# Mutating a minibinder against a Microbacteriaceae DNA-binding protein

The target was a DNA-binding protein from Microbacteriaceae.

Target sequence: MPEPVDFGAEVAAVVRAIPPAHVMTYGDVAAVLGSRASRAVGKVMAHEGSDLPWWRVVRSGGLPPVHHEARALEQYRVEGTPLRWSRDGASWRLDMRRARWSPSGDGWTDDGPPDEPDEPDGLGG

Starting binder: PYKREKQYARVIRNIAERSKNPKIAIRIFKRLLRKGKRKGLLSPKMIRKAERYLRRAERKLRRQQ

Folding the sequences together gives this model.
């Protein structure tokens, strides 16, 4: 499906709406926009994400944006975003049960994508 | 019950308040409001409040054109 001409601005509007200490997946953002193109969301984040709260858009399973894990962690600490740490404390991911911002609480299952895309490229710095 | 409606309304409100482009914000707002009504995610009171807000936003956009 072709993306709207102003798709990047739509993505930005959704991302700016995510509250502190909460996250959406790339697929969640696409679903809010009525799109199945979560890769296109990733492209917008890579090109325009530096002016957005980019750490609030994450990969499925609660994985932070690729190549920006340490910078994202700093933001999660500042905002109090719930994390899940491994038992030995060596690794972490977002605690999606607590942190995932989905208006329905279970995502957009009636028109959500069948699967989430593979990780998009990292955010442009 | 409508226990998720506060989060749903927050997304709608945040888009309206934080958008730099009112035409885009109105389009997304309408989409989310239509979905929330269809899925039963919003109380009638919240729907009326959201629809009033939308009408005001649309009037403001028409004045700017």
């Amino acid at each position: 499906m072709p993306e709207p001409v102003d798709f990047g601005a739509e993505v930005a509007a959704v991302v700016r709406a995510i509250p502190p200490a909460h996250v959406m997946t790339y697929g969640d953002v696409a679903a809010v926009l009525g799109s199945r193109a979560s890769r296109a969301v990733g492209k917008v984040m890579a090109h325009e994400g530096s002016d957005l709260p980019w750490w609030r858009v994450v990969r499925s399973g609660g994985l932070p944006p690729v190549h920006h894990e340490a910078r994202a962690l700093e933001q999660y600490r500042v905002e109090g975003t719930p994390l899940r740490w491994s038992r030995d404390g060596a690794s972490w991911r977002l605690d999606m049960r607590r942190a995932r911002w989905s208006p329905s609480g279970d995502g957009w299952t009636d028109d959500g994508p069948p699967d989430e895309p593979d990780e998009p490229d990292g955010l442009g710095g | 019950p409508y226990k998720r409606e506060k989060q749903y309304a927050r997304v709608i409100r945040n888009i309206a308040e934080r958008s730099k482009n009112p035409k885009i914000a109105i389009r997304i707002f309408k989409r989310l409001l239509r979905k929330g009504k269809r899925k039963g995610l919003l109380s009638p009171k919240m729907i009326r409040k959201a629809e009033r807000y939308l009408r005001r936003a649309e009037r403001k956009l028409r004045r700017q054109q």

Every structure and binding outcome here was computed rather than measured.

1. With the binder mutations V11F, R18L and M46K, predicted affinity was much higher. V11 had touched the target's W101 and P103; the larger phenylalanine, in a shifted pose, also reached the target's V14, A17 and V32. L18 still lay against target R16, giving up a backbone hydrogen bond but removing a positive charge near target R56. Position 46 made no lasting contact. Fuller hydrophobic packing and less repulsion may both have helped. This design became the parent, the base for further mutations.

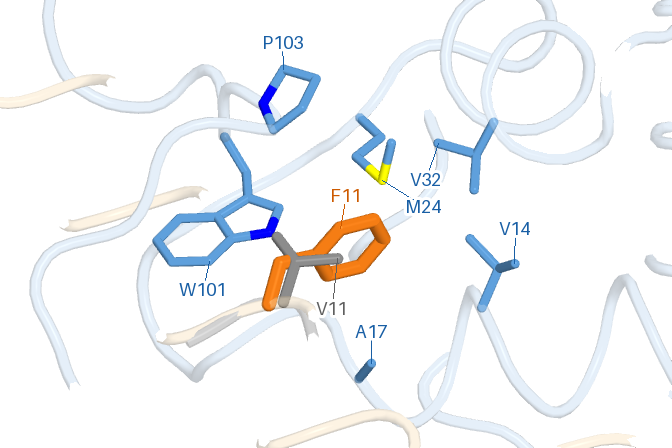
V11F amid target V14, A17, V32, W101 and P103, with the old side chain gray, the new one orange and target residues blue. The close-ups each come from a single predicted structure, whose polar contacts are dashed; the description keeps to bonds found in a majority of the models.

2. A9Q, R10M and I28N sharply reduced predicted binding. No reliable pose emerged, so only the parent offered clues: its R10 had rested on target W101, and its I28 on target E10 and L33. A polar asparagine probably suited that leucine poorly, though any of the mutations could have contributed.

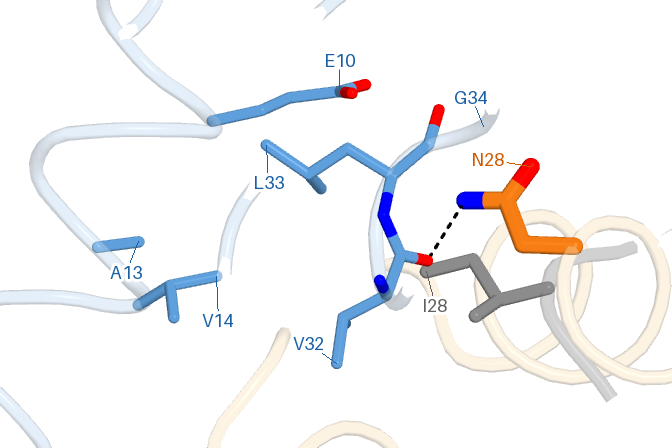
I28N beside target E10, V32 and L33.

3. The combination of K3I, E5N and K6H was disfavored by the calculation. None of the original residues had held a steady target contact. Afterward the binder shifted, I3 grazed target D110, H6 grazed target P120, and binder Y8 left target S104. Removing lysines may have weakened attraction to the target's acidic tail.

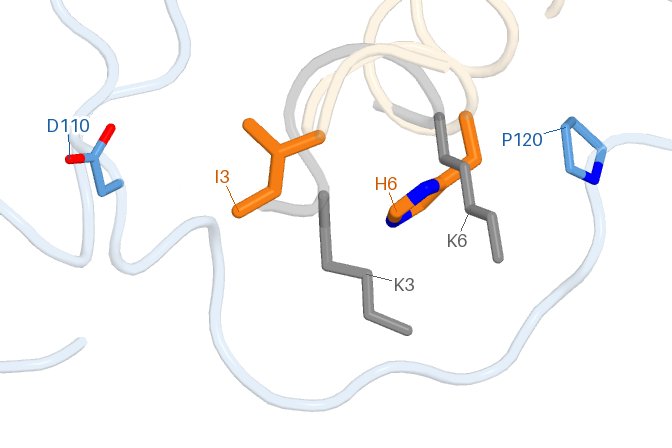
K3I and K6H with target D110 and P120.

4. On its own, A50L greatly improved predicted binding and was carried forward. Neither residue at this third-helix position made steady contact with the target. The pose moved, separating binder R10 from target W101 and binder F11 from target V14, which did not explain the gain. Leucine may have packed the binder's own helices together better.

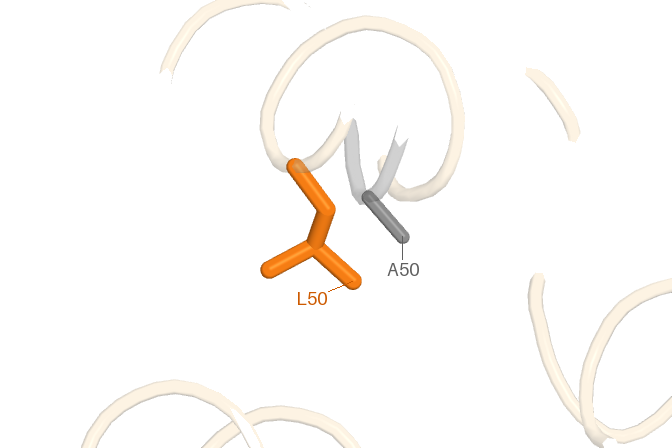
A50L, with no target residue close enough to draw.

5. Computed binding went down with R4E. This first-helix arginine had lain against target G105, whereas glutamate met target P103, and binder R10 lost touch with target P19. The target is rich in acidic residues just beyond G105, so a negative charge was plausibly unwelcome.

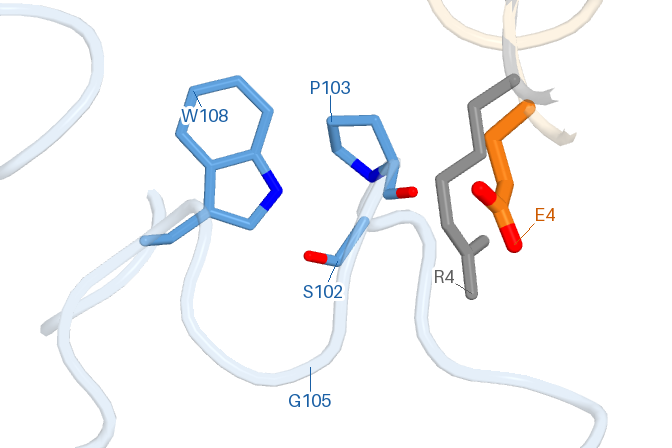
R4E near target P103, G105 and W108.

6. K6R, I24A and K35R left predicted binding essentially unchanged, and the parent stayed. A24 kept the target's A9 and E10 but lost its D6. Where K35 had brushed target S104, R35 formed a salt bridge with target D106, while position 6 stayed off the interface. The new charge pair brought no net benefit in this combination.

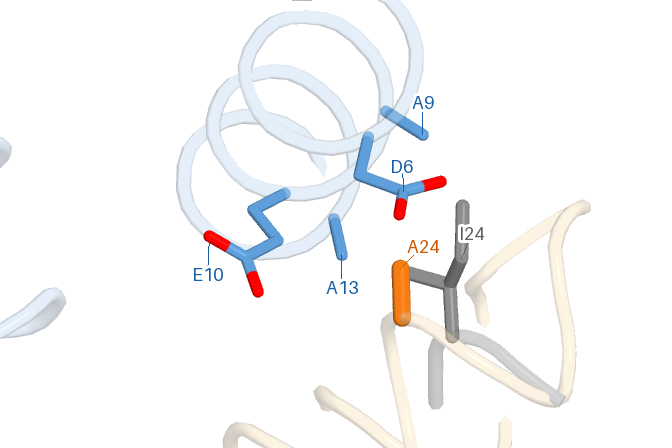
I24A facing target D6, A9, E10 and A13.

7. After N14Q, I15L and K20V, predicted affinity was far lower. N14 had hydrogen-bonded to the backbone of target A17, which the longer glutamine only skimmed. L15 added target A13 to its contacts, while V20 removed a positive charge near target R16 but hardly reached that residue. The lost bond and packing may have outweighed any relief from repulsion.

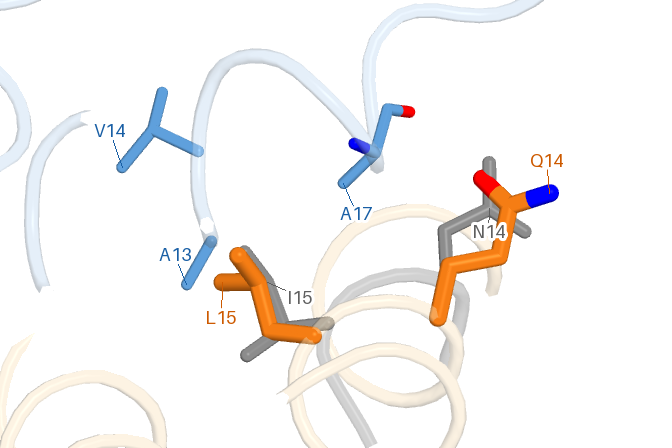
I15L and N14Q alongside target A13, V14 and A17.

8. Tested alone, I24A kept computed binding about level and was not retained. Alanine again gave up target D6, while the binder's S19 and N21 settled against target A13 and A9, respectively. These neighbors may have compensated for the smaller side chain.

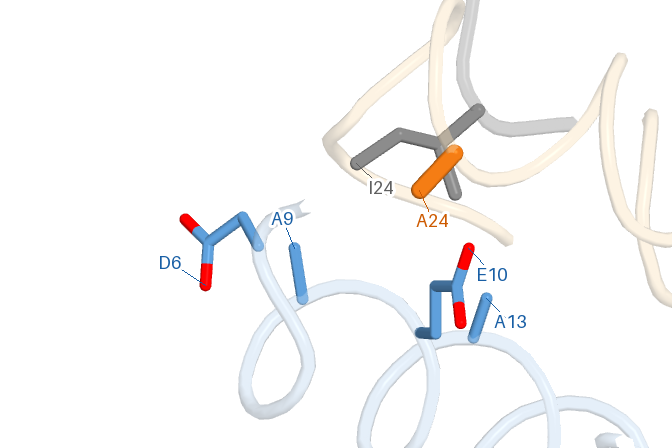
I24A with target D6, A9, E10 and A13.

9. The design carrying Y8F, L18Q and R27Y was strongly disfavored by the calculation. R27 had formed salt bridges with target D6 and E10; uncharged tyrosine lay against target M1 instead. The binder moved, F8 traded target S104 for target W108, and Q18 remained on target R16. Losing the charge pairing was a likely cause, though it was not isolated.

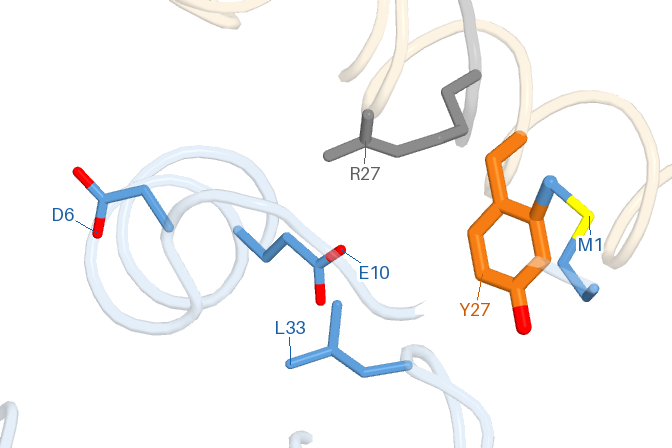
R27Y among target M1, D6, E10 and L33.

10. Predicted binding was much reduced by Y8F, I24V and K35Q. In an altered pose, F8 and Q35 no longer met target S104, and V24 lost target D6. Since alanine at position 24 had shed that same contact without a penalty, suspicion fell more on the missing tyrosine hydroxyl or lysine charge.

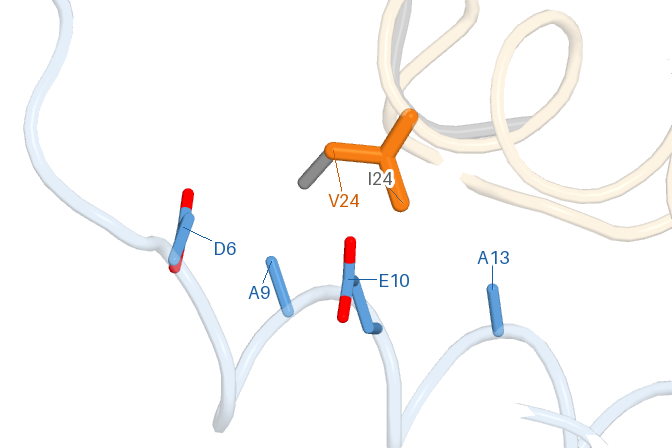
I24V next to target D6, A9, E10 and A13.

11. With Q7D, L18Q and L41G, computed binding went down steeply. Q7 had leaned on target W101 and the binder's loop residue L41 on target S104, and neither replacement held a contact. Q18 still met target R16, but the pose changed and binder I15 left target V14. Shortening the side chains at 7 and 41 probably removed support along the target's loop.

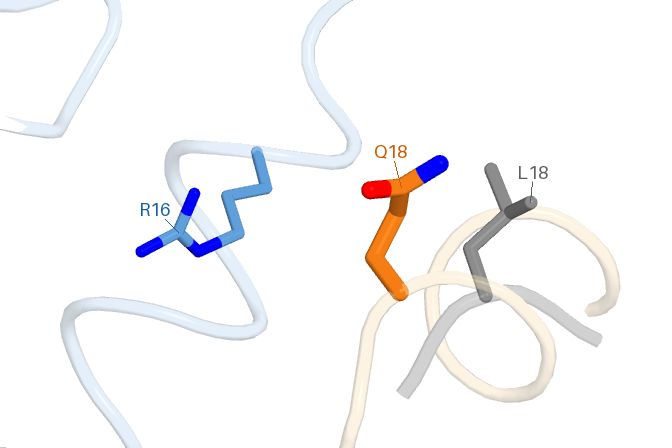
L18Q beside target R16.

12. N14W, I15M and I24G gave a much lower predicted affinity, and the binder could not be placed with confidence. In the parent, N14 and I15 had both met target A17, where a bulky tryptophan may not have fitted. Glycine could also have loosened the second helix opposite target A9 and E10.

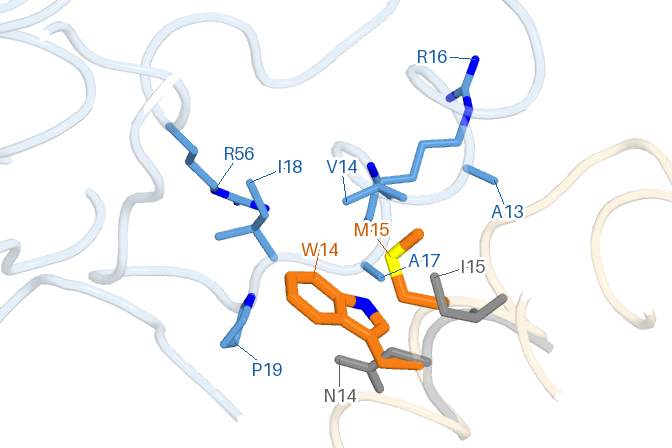
N14W and I15M overlaid on the parent's pose, near target V14, R16 and A17.

13. The calculation heavily disfavored F11Q, L18Q and K20Y, yielding no dependable complex. The parent's F11 had nestled among target A17, M24, V32, W101 and P103, while its L18 and K20 lay against target R16. Putting polar glutamine into that hydrophobic patch seemed the likeliest problem, although the other mutations could not be cleared.

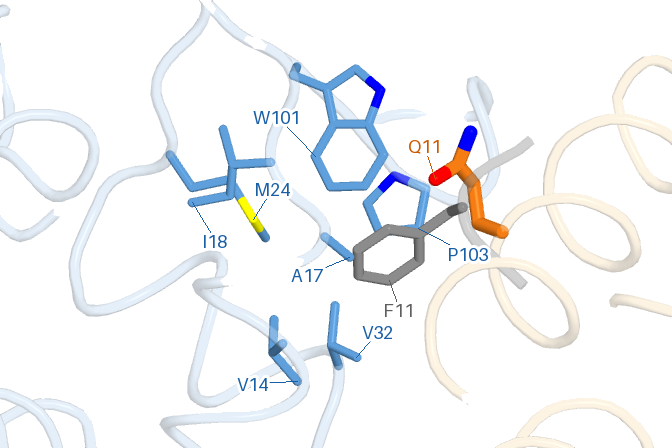
F11Q amid target A17, M24, V32, W101 and P103.

14. R4M, Y8F and K35R lowered predicted affinity. M4 kept only a glancing contact with target G105, and F8 again lost target S104. R35 gained a hydrogen bond to the backbone of target A31, apparently too little to offset the looser hold on the target's loop.

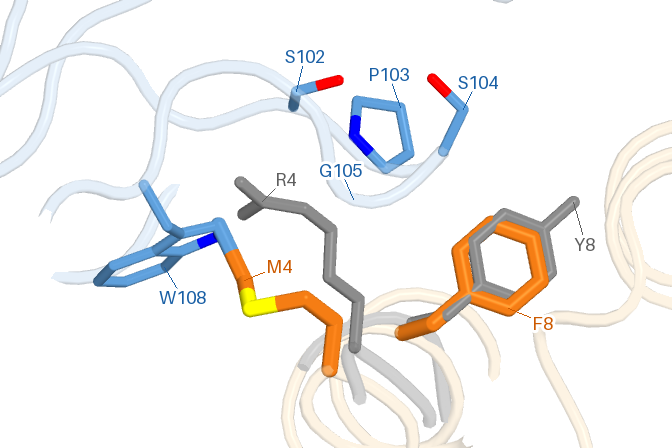
R4M and Y8F along target P103, S104, G105 and W108.

15. With A16I, K35R and L41I, computed binding went up, and this design became the parent. R35 exchanged lysine's light touch on target S104 for a hydrogen bond to the backbone of target A31. I41 kept leucine's contact with target S104, and position 16 had no steady partner. Binder F11 swapped target M24 for target W108, and binder N14 lost its hydrogen bond. Arginine's reach or better internal packing may have helped, but no mutation could be credited alone.

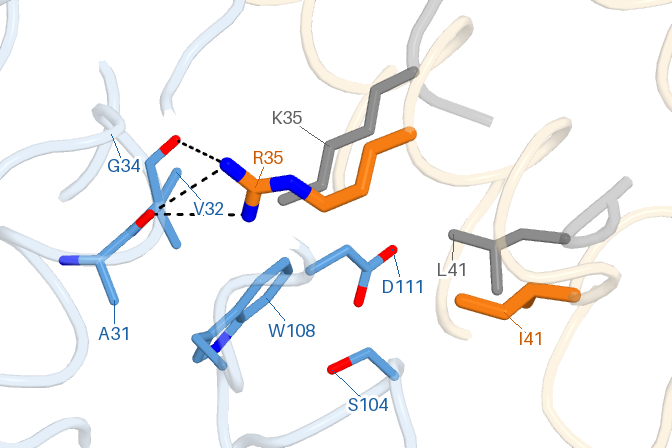
K35R and L41I with target A31, V32, S104 and W108.

16. Predicted binding was reduced with I15V, I28V and K60R. V15 only grazed target A13 and A17, whereas isoleucine had sat against the latter. V28 retained target E10 and L33, and position 60 stayed off the interface. Binder R31 gained a salt bridge with target E10, but binder F11 lost target W108. The smaller valines probably filled the interface less well.

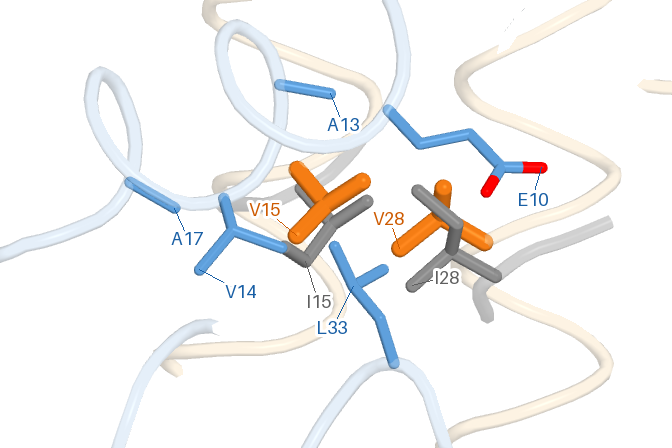
I28V and I15V opposite target E10, A13, A17 and L33.

Design 15 was the best overall, with a confidently modelled interface and far higher predicted affinity than the start. It carried V11F, A16I, R18L, K35R, L41I, M46K and A50L.

Final binder: PYKREKQYARFIRNIIELSKNPKIAIRIFKRLLRRGKRKGILSPKKIRKLERYLRRAERKLRRQQ

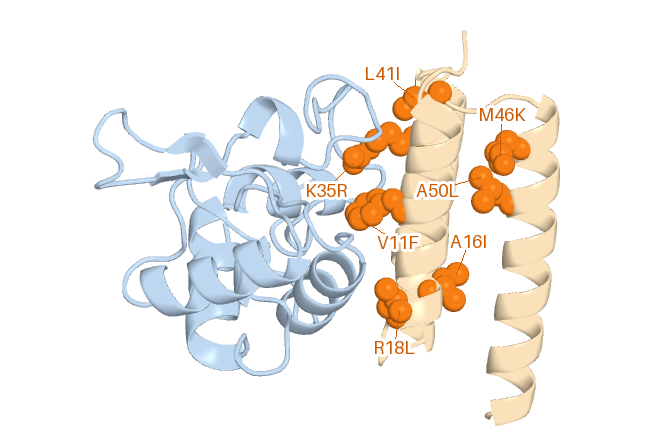
The final complex, with the target pale blue, the binder pale orange and side chains that differ from the start as orange spheres.

Against this target, the predictions favored a hydrophobic center: aromatic F11 against target A17, W101, P103 and W108, supported by the binder's aliphatic I15, L18, I28 and L32 on target A17, R16, L33 and V32, respectively. The binder's R4, Q7, Y8 and I41 lined the target loop from W101 to W108. Away from the interface, leucine was strongly preferred to alanine at binder position 50.

Around that center, the favored design placed positive side chains: R27 paired with target D6 and E10, R34 with target D115 and K39 with target D111, while R35 bonded to the backbone of target A31. Binder position 24 tolerated alanine. The predictions argued most directly against glutamate at binder position 4. Less certainly, because these mutations came in groups, they argued against polar replacements at 11, 18 or 28, larger residues at 14, replacing I15, and losing the Y8 hydroxyl or the R27 charge.